Engineer: How does a small binder grip a site made mostly of loops, where backbone polar groups, hydrophobic side chains and charges lie side by side? The site belongs to a leucine-rich repeat protein from Photobacterium, and the design is a 91-residue minibinder.

The target sequence is: MTLPNPLHVKGNLNLENSDINYLPGVVRVDGNLNLAYSNIVLLPKKLEVAGYLNLAHTKITRLSPYLKIPGDLSLIGMPITQLPPYLSVGGDLYLAHTKITELPPNITVKGDIYLGGIQLKSIPETLRVGGNIYQ

The starting binder sequence is: MSDFKKEKYLKEIEEAAEEYLEKLKGSPILQKAVEKVYQDVLSNIFNSKEKTIDLNISGLSSFSDEDKLLYVQFYLVAQEINDEFIKDLKQ

Predicted starting complex, target first:
């Protein structure tokens, strides 16, 4: 399925459990973007999301170094081993069932971080977390 | 907003919905998805609401790409009508 390019959804965009492998190169969602359990392997080169971004159980292995999400970000069950070095999350960050072992020192999370049992080697002293880090 | 202005937008969304419901004649579940978007726009017009319209493709994997694209195309038309209505409402 090939969605229109550019794609601008002024509300929420729900693609949960969809069979879509790719989004168009330019996507703007003025609400929440739910891609959980989809076949997506790569995010658009130009992605703007005003709310939360749910990538849980997607096959994405690489995220933009400067990914910025104003709401919550769920990466649950993704095959990633590293977070983007300059990730910015305006809400909570969910990392359960990933292979991440470190949090980059330059990320910002204004809410809580939920590790869901992943084992971190250390937590940087300079880490900017507005809430708590839950094991 | 006057009833005359609302009638313009009601006619536009009704004509668009009729077109896409005909194109989706063999797909009752996708027709219901079209009807949901249509009712959301109708509700906004009747109640003078400035609400956006969501796009939901979740759970439609069993349908052809052609039929799913028709639904998305209708959504984009409906979103444009709804957006123009909101612009007029603010004037």
């Amino acid at each position: 399925m090939t969605l229109p390019n550019p794609l601008h959804v002024k509300g929420n965009l729900n693609l949960e459990n969809s069979d879509i492998n790719y989004l168009p190169g330019v996507v703007r969602v003025d609400g929440n973007l739910n891609l959980a359990y989809s076949n997506i392997v790569l995010l658009p080169k130009k992605l703007e999301v005003a709310g939360y971004l749910n990538l849980a159980h997607t096959k994405i292995t690489r995220l933009s170094p400067y990914l910025k999400i104003p709401g919550d970000l769920s990466l649950i069950g993704m095959p990633i081993t590293q977070l983007p070095p300059y990730l910015s999350v305006g809400g909570d960050l969910y990392l359960a069932h990933t292979k991440i072992t470190e949090l980059p020192p330059n990320i910002t999370v204004k809410g809580d971080i939920y590790l869901g049992g992943i084992q971190l080697k250390s937590i940087p002293e300079t880490l900017r977390v507005g809430g708590n880090i839950y094991q | 907003m006057s009833d005359f202005k609302k009638e313009k937008y009601l006619k536009e969304i009704e004509e668009a919905a009729e077109e896409y419901l005909e194109k989706l004649k063999g797909s009752p579940i996708l027709q219901k998805a079209v009807e949901k978007v249509y009712q959301d726009v109708l509700s906004n017009i009747f109640n003078s609401k400035e609400k956006t319209i969501d796009l939901n493709i979740s759970g439609l994997s069993s349908f052809s790409d052609e039929d799913k694209l028709l639904y998305v195309q209708f959504y984009l038309v409906a979103q444009e009508i709804n957006d123009e209505f909101i612009k007029d409402l603010k004037q």

Analyst: Every structure and outcome here is predicted, and none is measured. At the start, the binder's loop from Thr52 to Ser61 runs along target residues Lys10 to Asp19, pairing backbones with Asn12 and Asn14. The binder's third helix meets the target between Met1 and Lys10 and forms salt bridges with its Lys10 and Asp19. Each variant is made from the best design so far, the reference, and compared with it.

Engineer: Is Ser61Asn, in the binder's loop, an upgrade or a downgrade for binding?

Analyst: A predicted upgrade. Serine only rests against target Asp19, whereas asparagine touches Ser18 as well and hydrogen-bonds to the backbone of Asn17 and Asp19. The longer amide probably reaches groups that the hydroxyl cannot. Asn61 joins the reference.

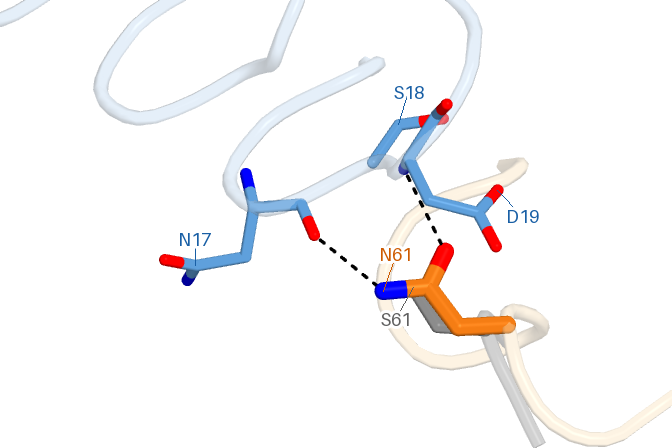
Ser61Asn beside target Asn17, Ser18 and Asp19, with the old side chain gray, the new one orange and target residues blue. Each close-up shows one of several predicted models, with close polar atoms joined by dashes; the text goes by what most predictions agree on, which may be fewer bonds.

Engineer: Is complex formation favoured or disfavoured by Gln79Phe, in the third helix?

Analyst: Strongly disfavoured in the model. Glutamine hydrogen-bonds to the backbone of target His8 and Lys10. The ring lies against His8, Val9 and Lys10 but cannot supply those bonds, which likely explains the loss. Binder Asp83 also loses its packing against target Lys10, while binder Thr52 gains contact with Gly11. Gln79 stays.

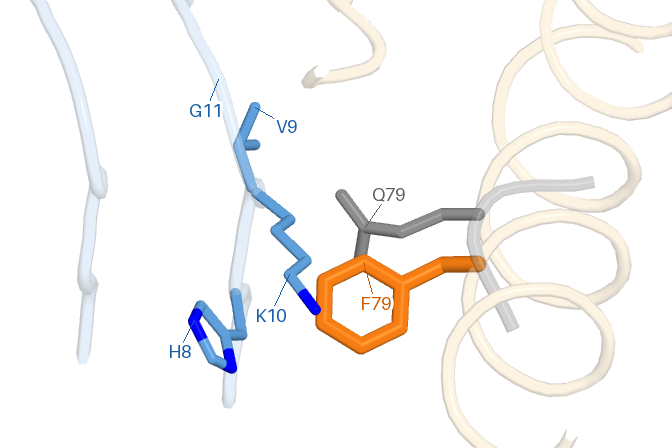
Gln79Phe with target His8, Val9, Lys10 and Gly11.

Engineer: My colleagues disagree over whether the loop variant Leu55Ser binds more poorly than the reference. Does it?

Analyst: Yes, far more poorly by prediction. Leucine nestles against target Val9 and Leu13 while its backbone pairs with Asn12 and Asn14. With serine, the binder cannot be placed reliably, so its contacts are unknown. Losing a hydrophobic anchor is a plausible cause.

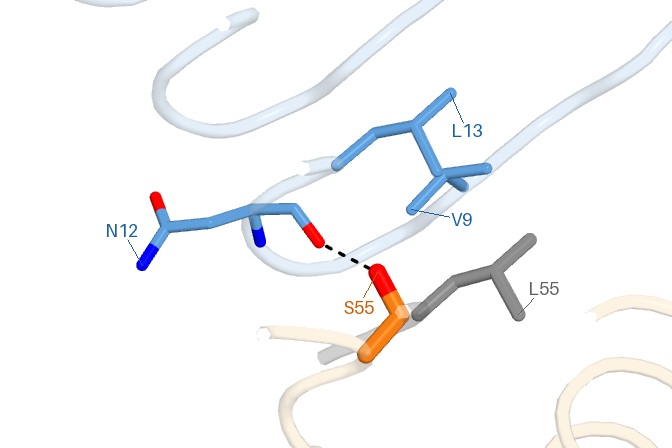
Leu55Ser with target Val9, Asn12 and Leu13.

Engineer: Tighter or looser binding after Ser62Pro, further along the loop?

Analyst: Neither, really, as modelled. Neither residue keeps in contact with the target. Binder Ile57 loses its contact with target Leu15 at no evident cost, and the reference keeps Ser62.

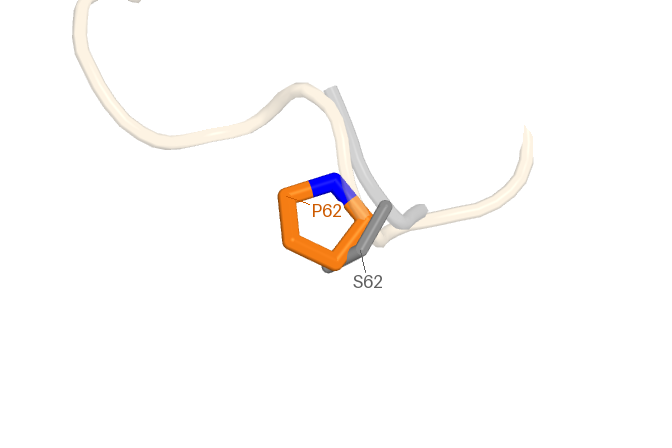
Ser62Pro, with no target residue near enough to draw.

Engineer: Is the loop replacement Ile57Leu an upgrade or a downgrade?

Analyst: A computed upgrade. Both residues pair backbones with target Asn14 and touch Leu15, but leucine also reaches target Leu3. Moving the branch one carbon outward seems to fit this hydrophobic patch better. Leu57 is carried forward.

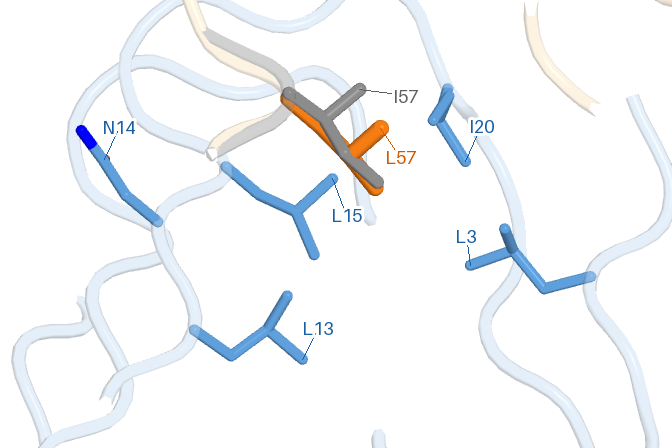
Ile57Leu among target Leu3, Leu13, Asn14, Leu15 and Ile20.

Engineer: Does Leu57Val/Gln79Glu favour or disfavour the complex?

Analyst: It is predicted to disfavour it heavily, so neither replacement is kept. Valine trades contact with target Leu3 for Met1. Glutamate keeps the hydrogen bond to the backbone of target Lys10 but loses the one to His8, presumably because a carboxylate has no hydrogen to donate. Either change, or both, could be responsible.

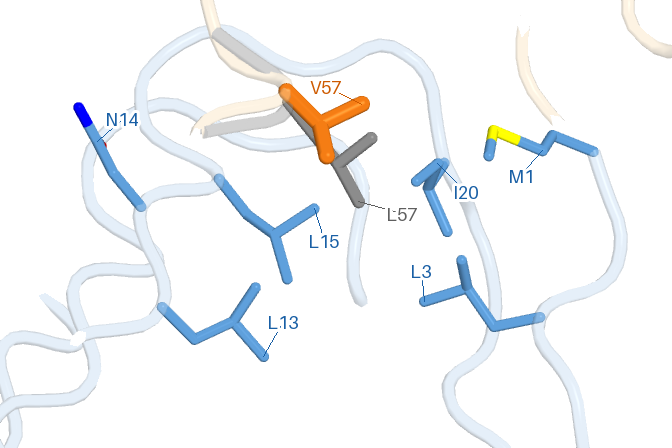
Leu57Val with target Met1, Leu3, Asn14 and Leu15.

Engineer: Is it true or false that Gln79Trp binds more poorly than the reference?

Analyst: True, and the expected loss is large. Tryptophan touches target Lys10 but gives up glutamine's hydrogen bonds, and binder Leu57 loses target Leu3. Elsewhere, binder Thr52, Ile53 and Leu69 gain contacts with target Gly11, Lys10 and Met1, respectively. These apparently cannot make up for the amide.

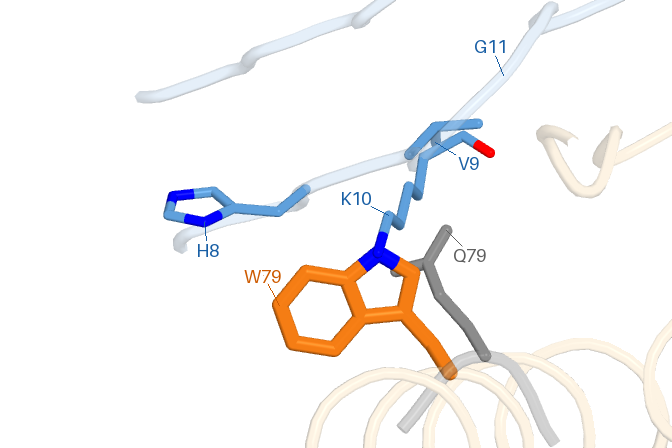
Gln79Trp with target His8, Val9, Lys10 and Gly11.

Engineer: Tighter or looser after Asp54Leu, in the loop?

Analyst: Looser, the prediction says. Aspartate hydrogen-bonds to both the side chain and the backbone of target Asn12. Leucine merely leans on that residue, which suggests that the polar bonds are what count here. Asp54 remains.

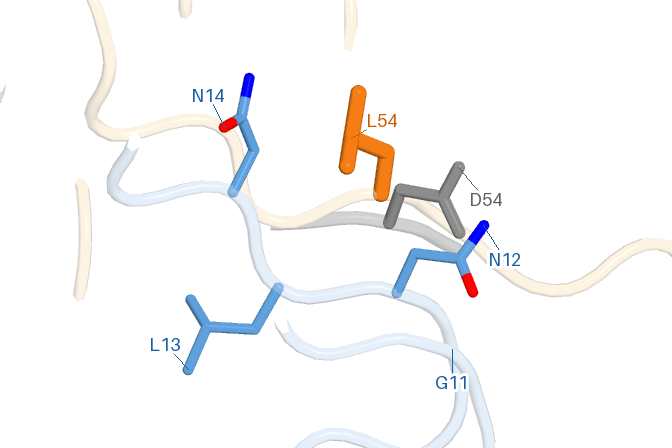
Asp54Leu with target Gly11, Asn12, Leu13 and Asn14.

Engineer: Is Thr52Asp, in the same loop, an upgrade or a downgrade?

Analyst: Neither; the model makes it a sideways move. Both residues lie against target Lys10, and the new negative charge forms no salt bridge with it. Binder Ile53 gains a backbone hydrogen bond with target Gly11 without clear benefit, so the reference stands.

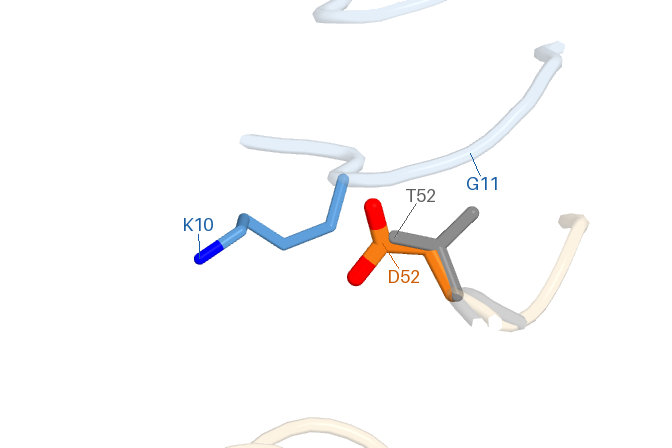
Thr52Asp beside target Lys10 and Gly11.

Engineer: Is complex formation favoured or disfavoured by Phe4Lys, in the binder's first helix?

Analyst: Neither; predicted formation is about the same. The chemical change is drastic, but neither side chain has a lasting contact with the target. Phe4 is retained.

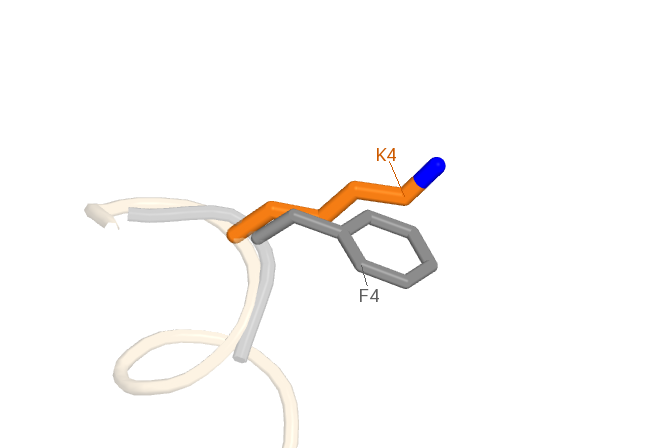
Phe4Lys, with no target residue close enough to show.

Engineer: Opinion is split on whether Leu76Met, in the third helix, binds more poorly. What is yours?

Analyst: Computed binding is comparable. Leucine sits against target Pro4, whereas methionine only grazes Pro4, Leu7 and His8, and binder Leu57 loses target Leu3. The position seems to tolerate either hydrophobic chain, and Leu76 stays.

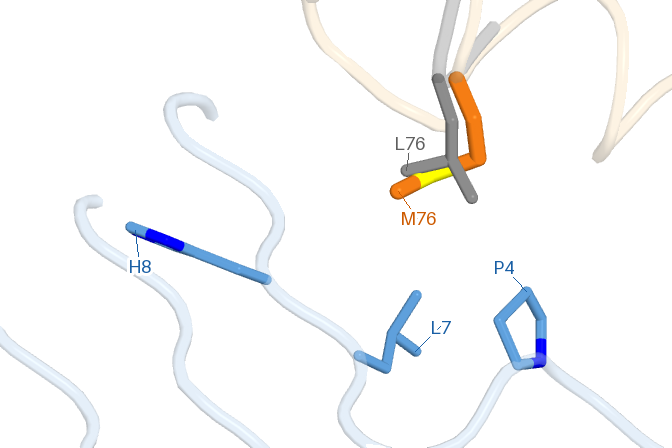
Leu76Met with target Pro4, Leu7 and His8.

Engineer: Tighter or looser after Val72Ser, on that same helix?

Analyst: Looser, as modelled. Valine covers target Leu3 and Pro4, while serine reaches only Pro4. A small polar group is probably a poor partner for that nonpolar surface, and the reference keeps valine.

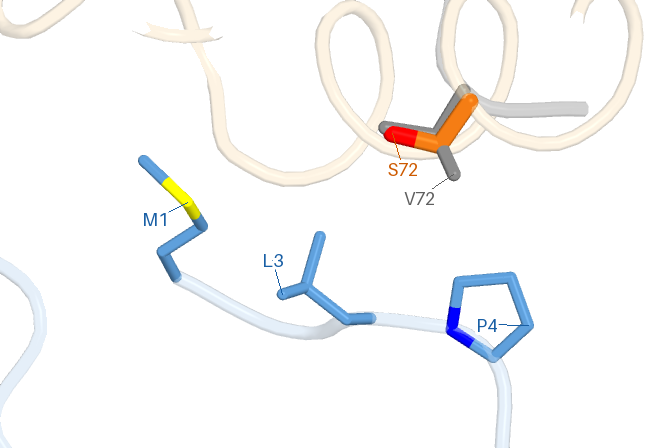
Val72Ser with target Met1, Leu3 and Pro4.

Engineer: Is Thr52Gly an upgrade or a downgrade?

Analyst: An upgrade in the predictions. Threonine presses on target Lys10; glycine just brushes Lys10 and Gly11, and binder Ile53 gains a backbone hydrogen bond with Gly11. That bond also appears with Thr52Asp, so it cannot be the whole explanation. Perhaps glycine lets the loop form it with less strain. Gly52 enters the reference.

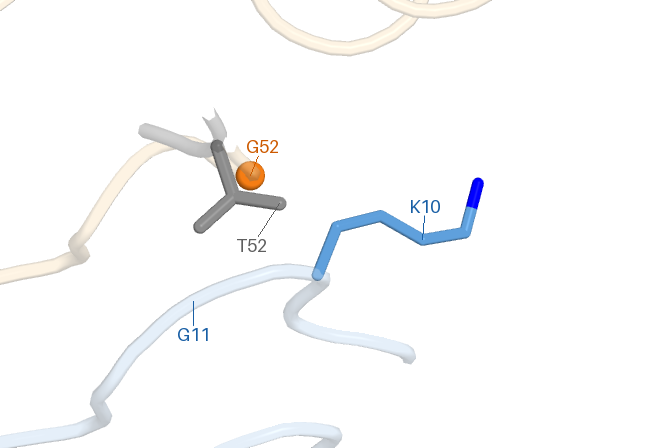
Thr52Gly beside target Lys10 and Gly11.

Engineer: Does the loop pair Ile53His/Leu57Tyr favour or disfavour the complex?

Analyst: It greatly disfavours the modelled complex and is dropped. Both positions keep their backbone bonds, to target Gly11 and Asn14, and tyrosine adds target Met1 to the contacts with Leu3 and Leu15. The contacts do not explain the loss. The ring may be too bulky, but this variant does not separate the two replacements.

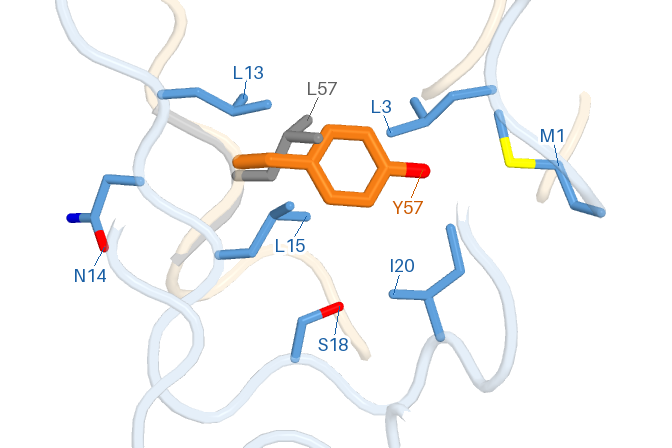
Leu57Tyr among target Met1, Leu3, Asn14 and Leu15.

Engineer: A colleague asks whether Gly52Thr/Gln79Phe binds more poorly or more strongly than the reference. Your view?

Analyst: Much more poorly, by computation. Threonine rests on target Lys10 and Gly11, and phenylalanine touches His8 and Lys10 without glutamine's hydrogen bonds. Binder Ile53 switches its backbone bond from target Gly11 to Lys10, binder Tyr75 bonds to that lysine's backbone, and binder Asp83 loses its packing against it. Each replacement is the poorer choice in an earlier comparison, so both may contribute.

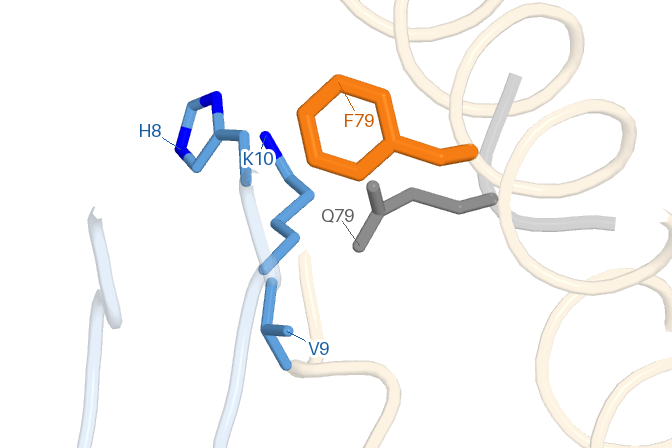
Gln79Phe with target His8, Val9 and Lys10.

Engineer: Tighter or looser after Leu55Asn?

Analyst: Far looser is the prediction, and no trustworthy arrangement of the complex emerges. Asparagine is close to leucine in size, yet it fares badly, as serine does. That points to a need for hydrophobic character against target Val9 and Leu13.

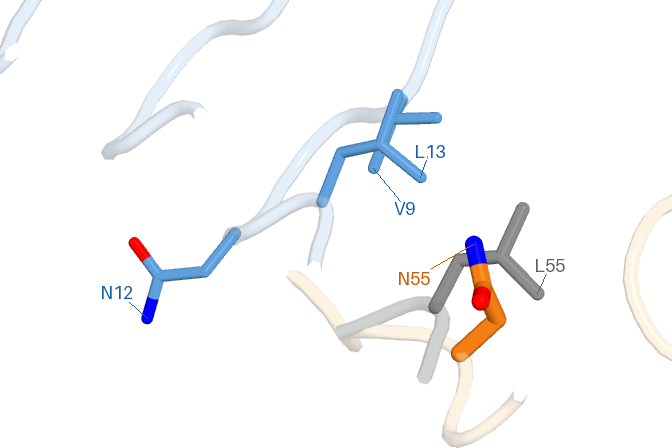
Leu55Asn, laid onto the earlier design's pose, with target Val9, Asn12 and Leu13.

Engineer: Is Ile53His alone an upgrade or a downgrade?

Analyst: A predicted downgrade, so Ile53 stays. The backbone bond with target Gly11 persists, and the contacts offer no explanation. The loss is smaller than with Ile53His/Leu57Tyr, which suggests that tyrosine adds a cost of its own there.

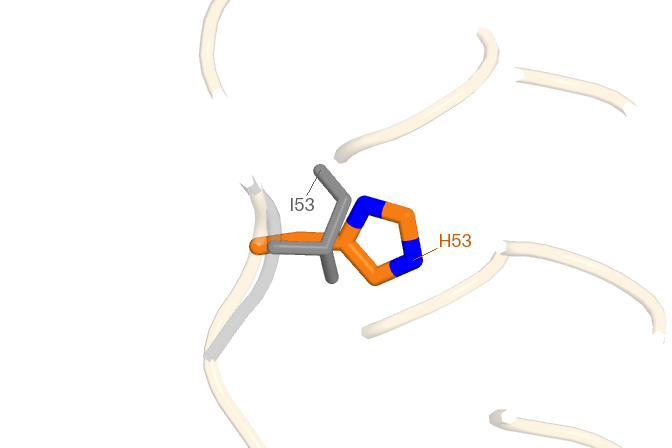
Ile53His, with no target residue near enough to draw.

Engineer: Is complex formation favoured or disfavoured by Leu10Lys/Tyr75Phe, in the binder's first and third helices?

Analyst: Favoured in the model, and both replacements are carried forward. Binder position 10 has no persistent target contact with either side chain, and both rings at 75 lie against target Val9. Removing the hydroxyl may suit that nonpolar neighbour, but the contacts are unchanged and neither replacement can take the credit alone.

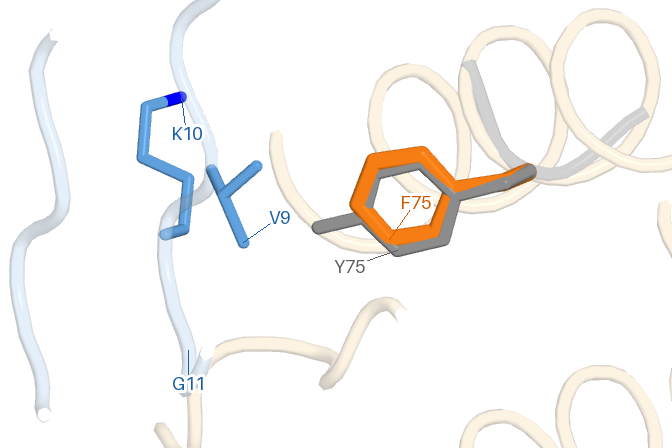
Tyr75Phe with target Val9, Lys10 and Gly11.

Engineer: Which design ranks best overall?

Analyst: The one carrying Leu10Lys/Thr52Gly/Ile57Leu/Ser61Asn/Tyr75Phe. It is predicted to bind far better than the start, and its interface is modelled with confidence.

Its sequence is: MSDFKKEKYKKEIEEAAEEYLEKLKGSPILQKAVEKVYQDVLSNIFNSKEKGIDLNLSGLNSFSDEDKLLYVQFFLVAQEINDEFIKDLKQ

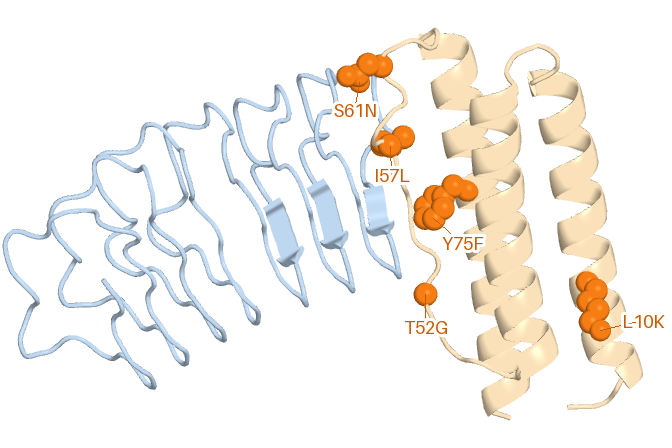
The whole final complex, with the target pale blue, the binder pale orange and the side chains that differ from the start as orange spheres.

Engineer: What does this target want from a binder?

Analyst: The predictions favour a loop whose backbone, at binder positions 53, 55, 57 and 58, pairs with target Gly11, Asn12 and Asn14. They favour hydrophobic side chains on the nonpolar surface: binder Leu55 against target Val9 and Leu13, Leu57 against Leu3 and Leu15, and Val72 against Leu3 and Pro4. Leucine or methionine serves at 76, and phenylalanine at 75 is supported only together with lysine at binder position 10.

Where the target offers backbone polar groups, the predictions prefer hydrogen-bonding partners: binder Asp54, Asn61 and especially Gln79. Glycine does best of the residues tried at 52, and isoleucine beats histidine at 53. The salt bridges from binder Lys68 and Asp83 to target Asp19 and Lys10 persist, though no variant tests them.

The changes to avoid, on these predictions, are polar residues at 55 or 72, a hydrophobic one at 54, aromatic rings at 79 and probably tyrosine at 57. Valine at 57 and glutamate at 79 are disfavoured at least as a pair.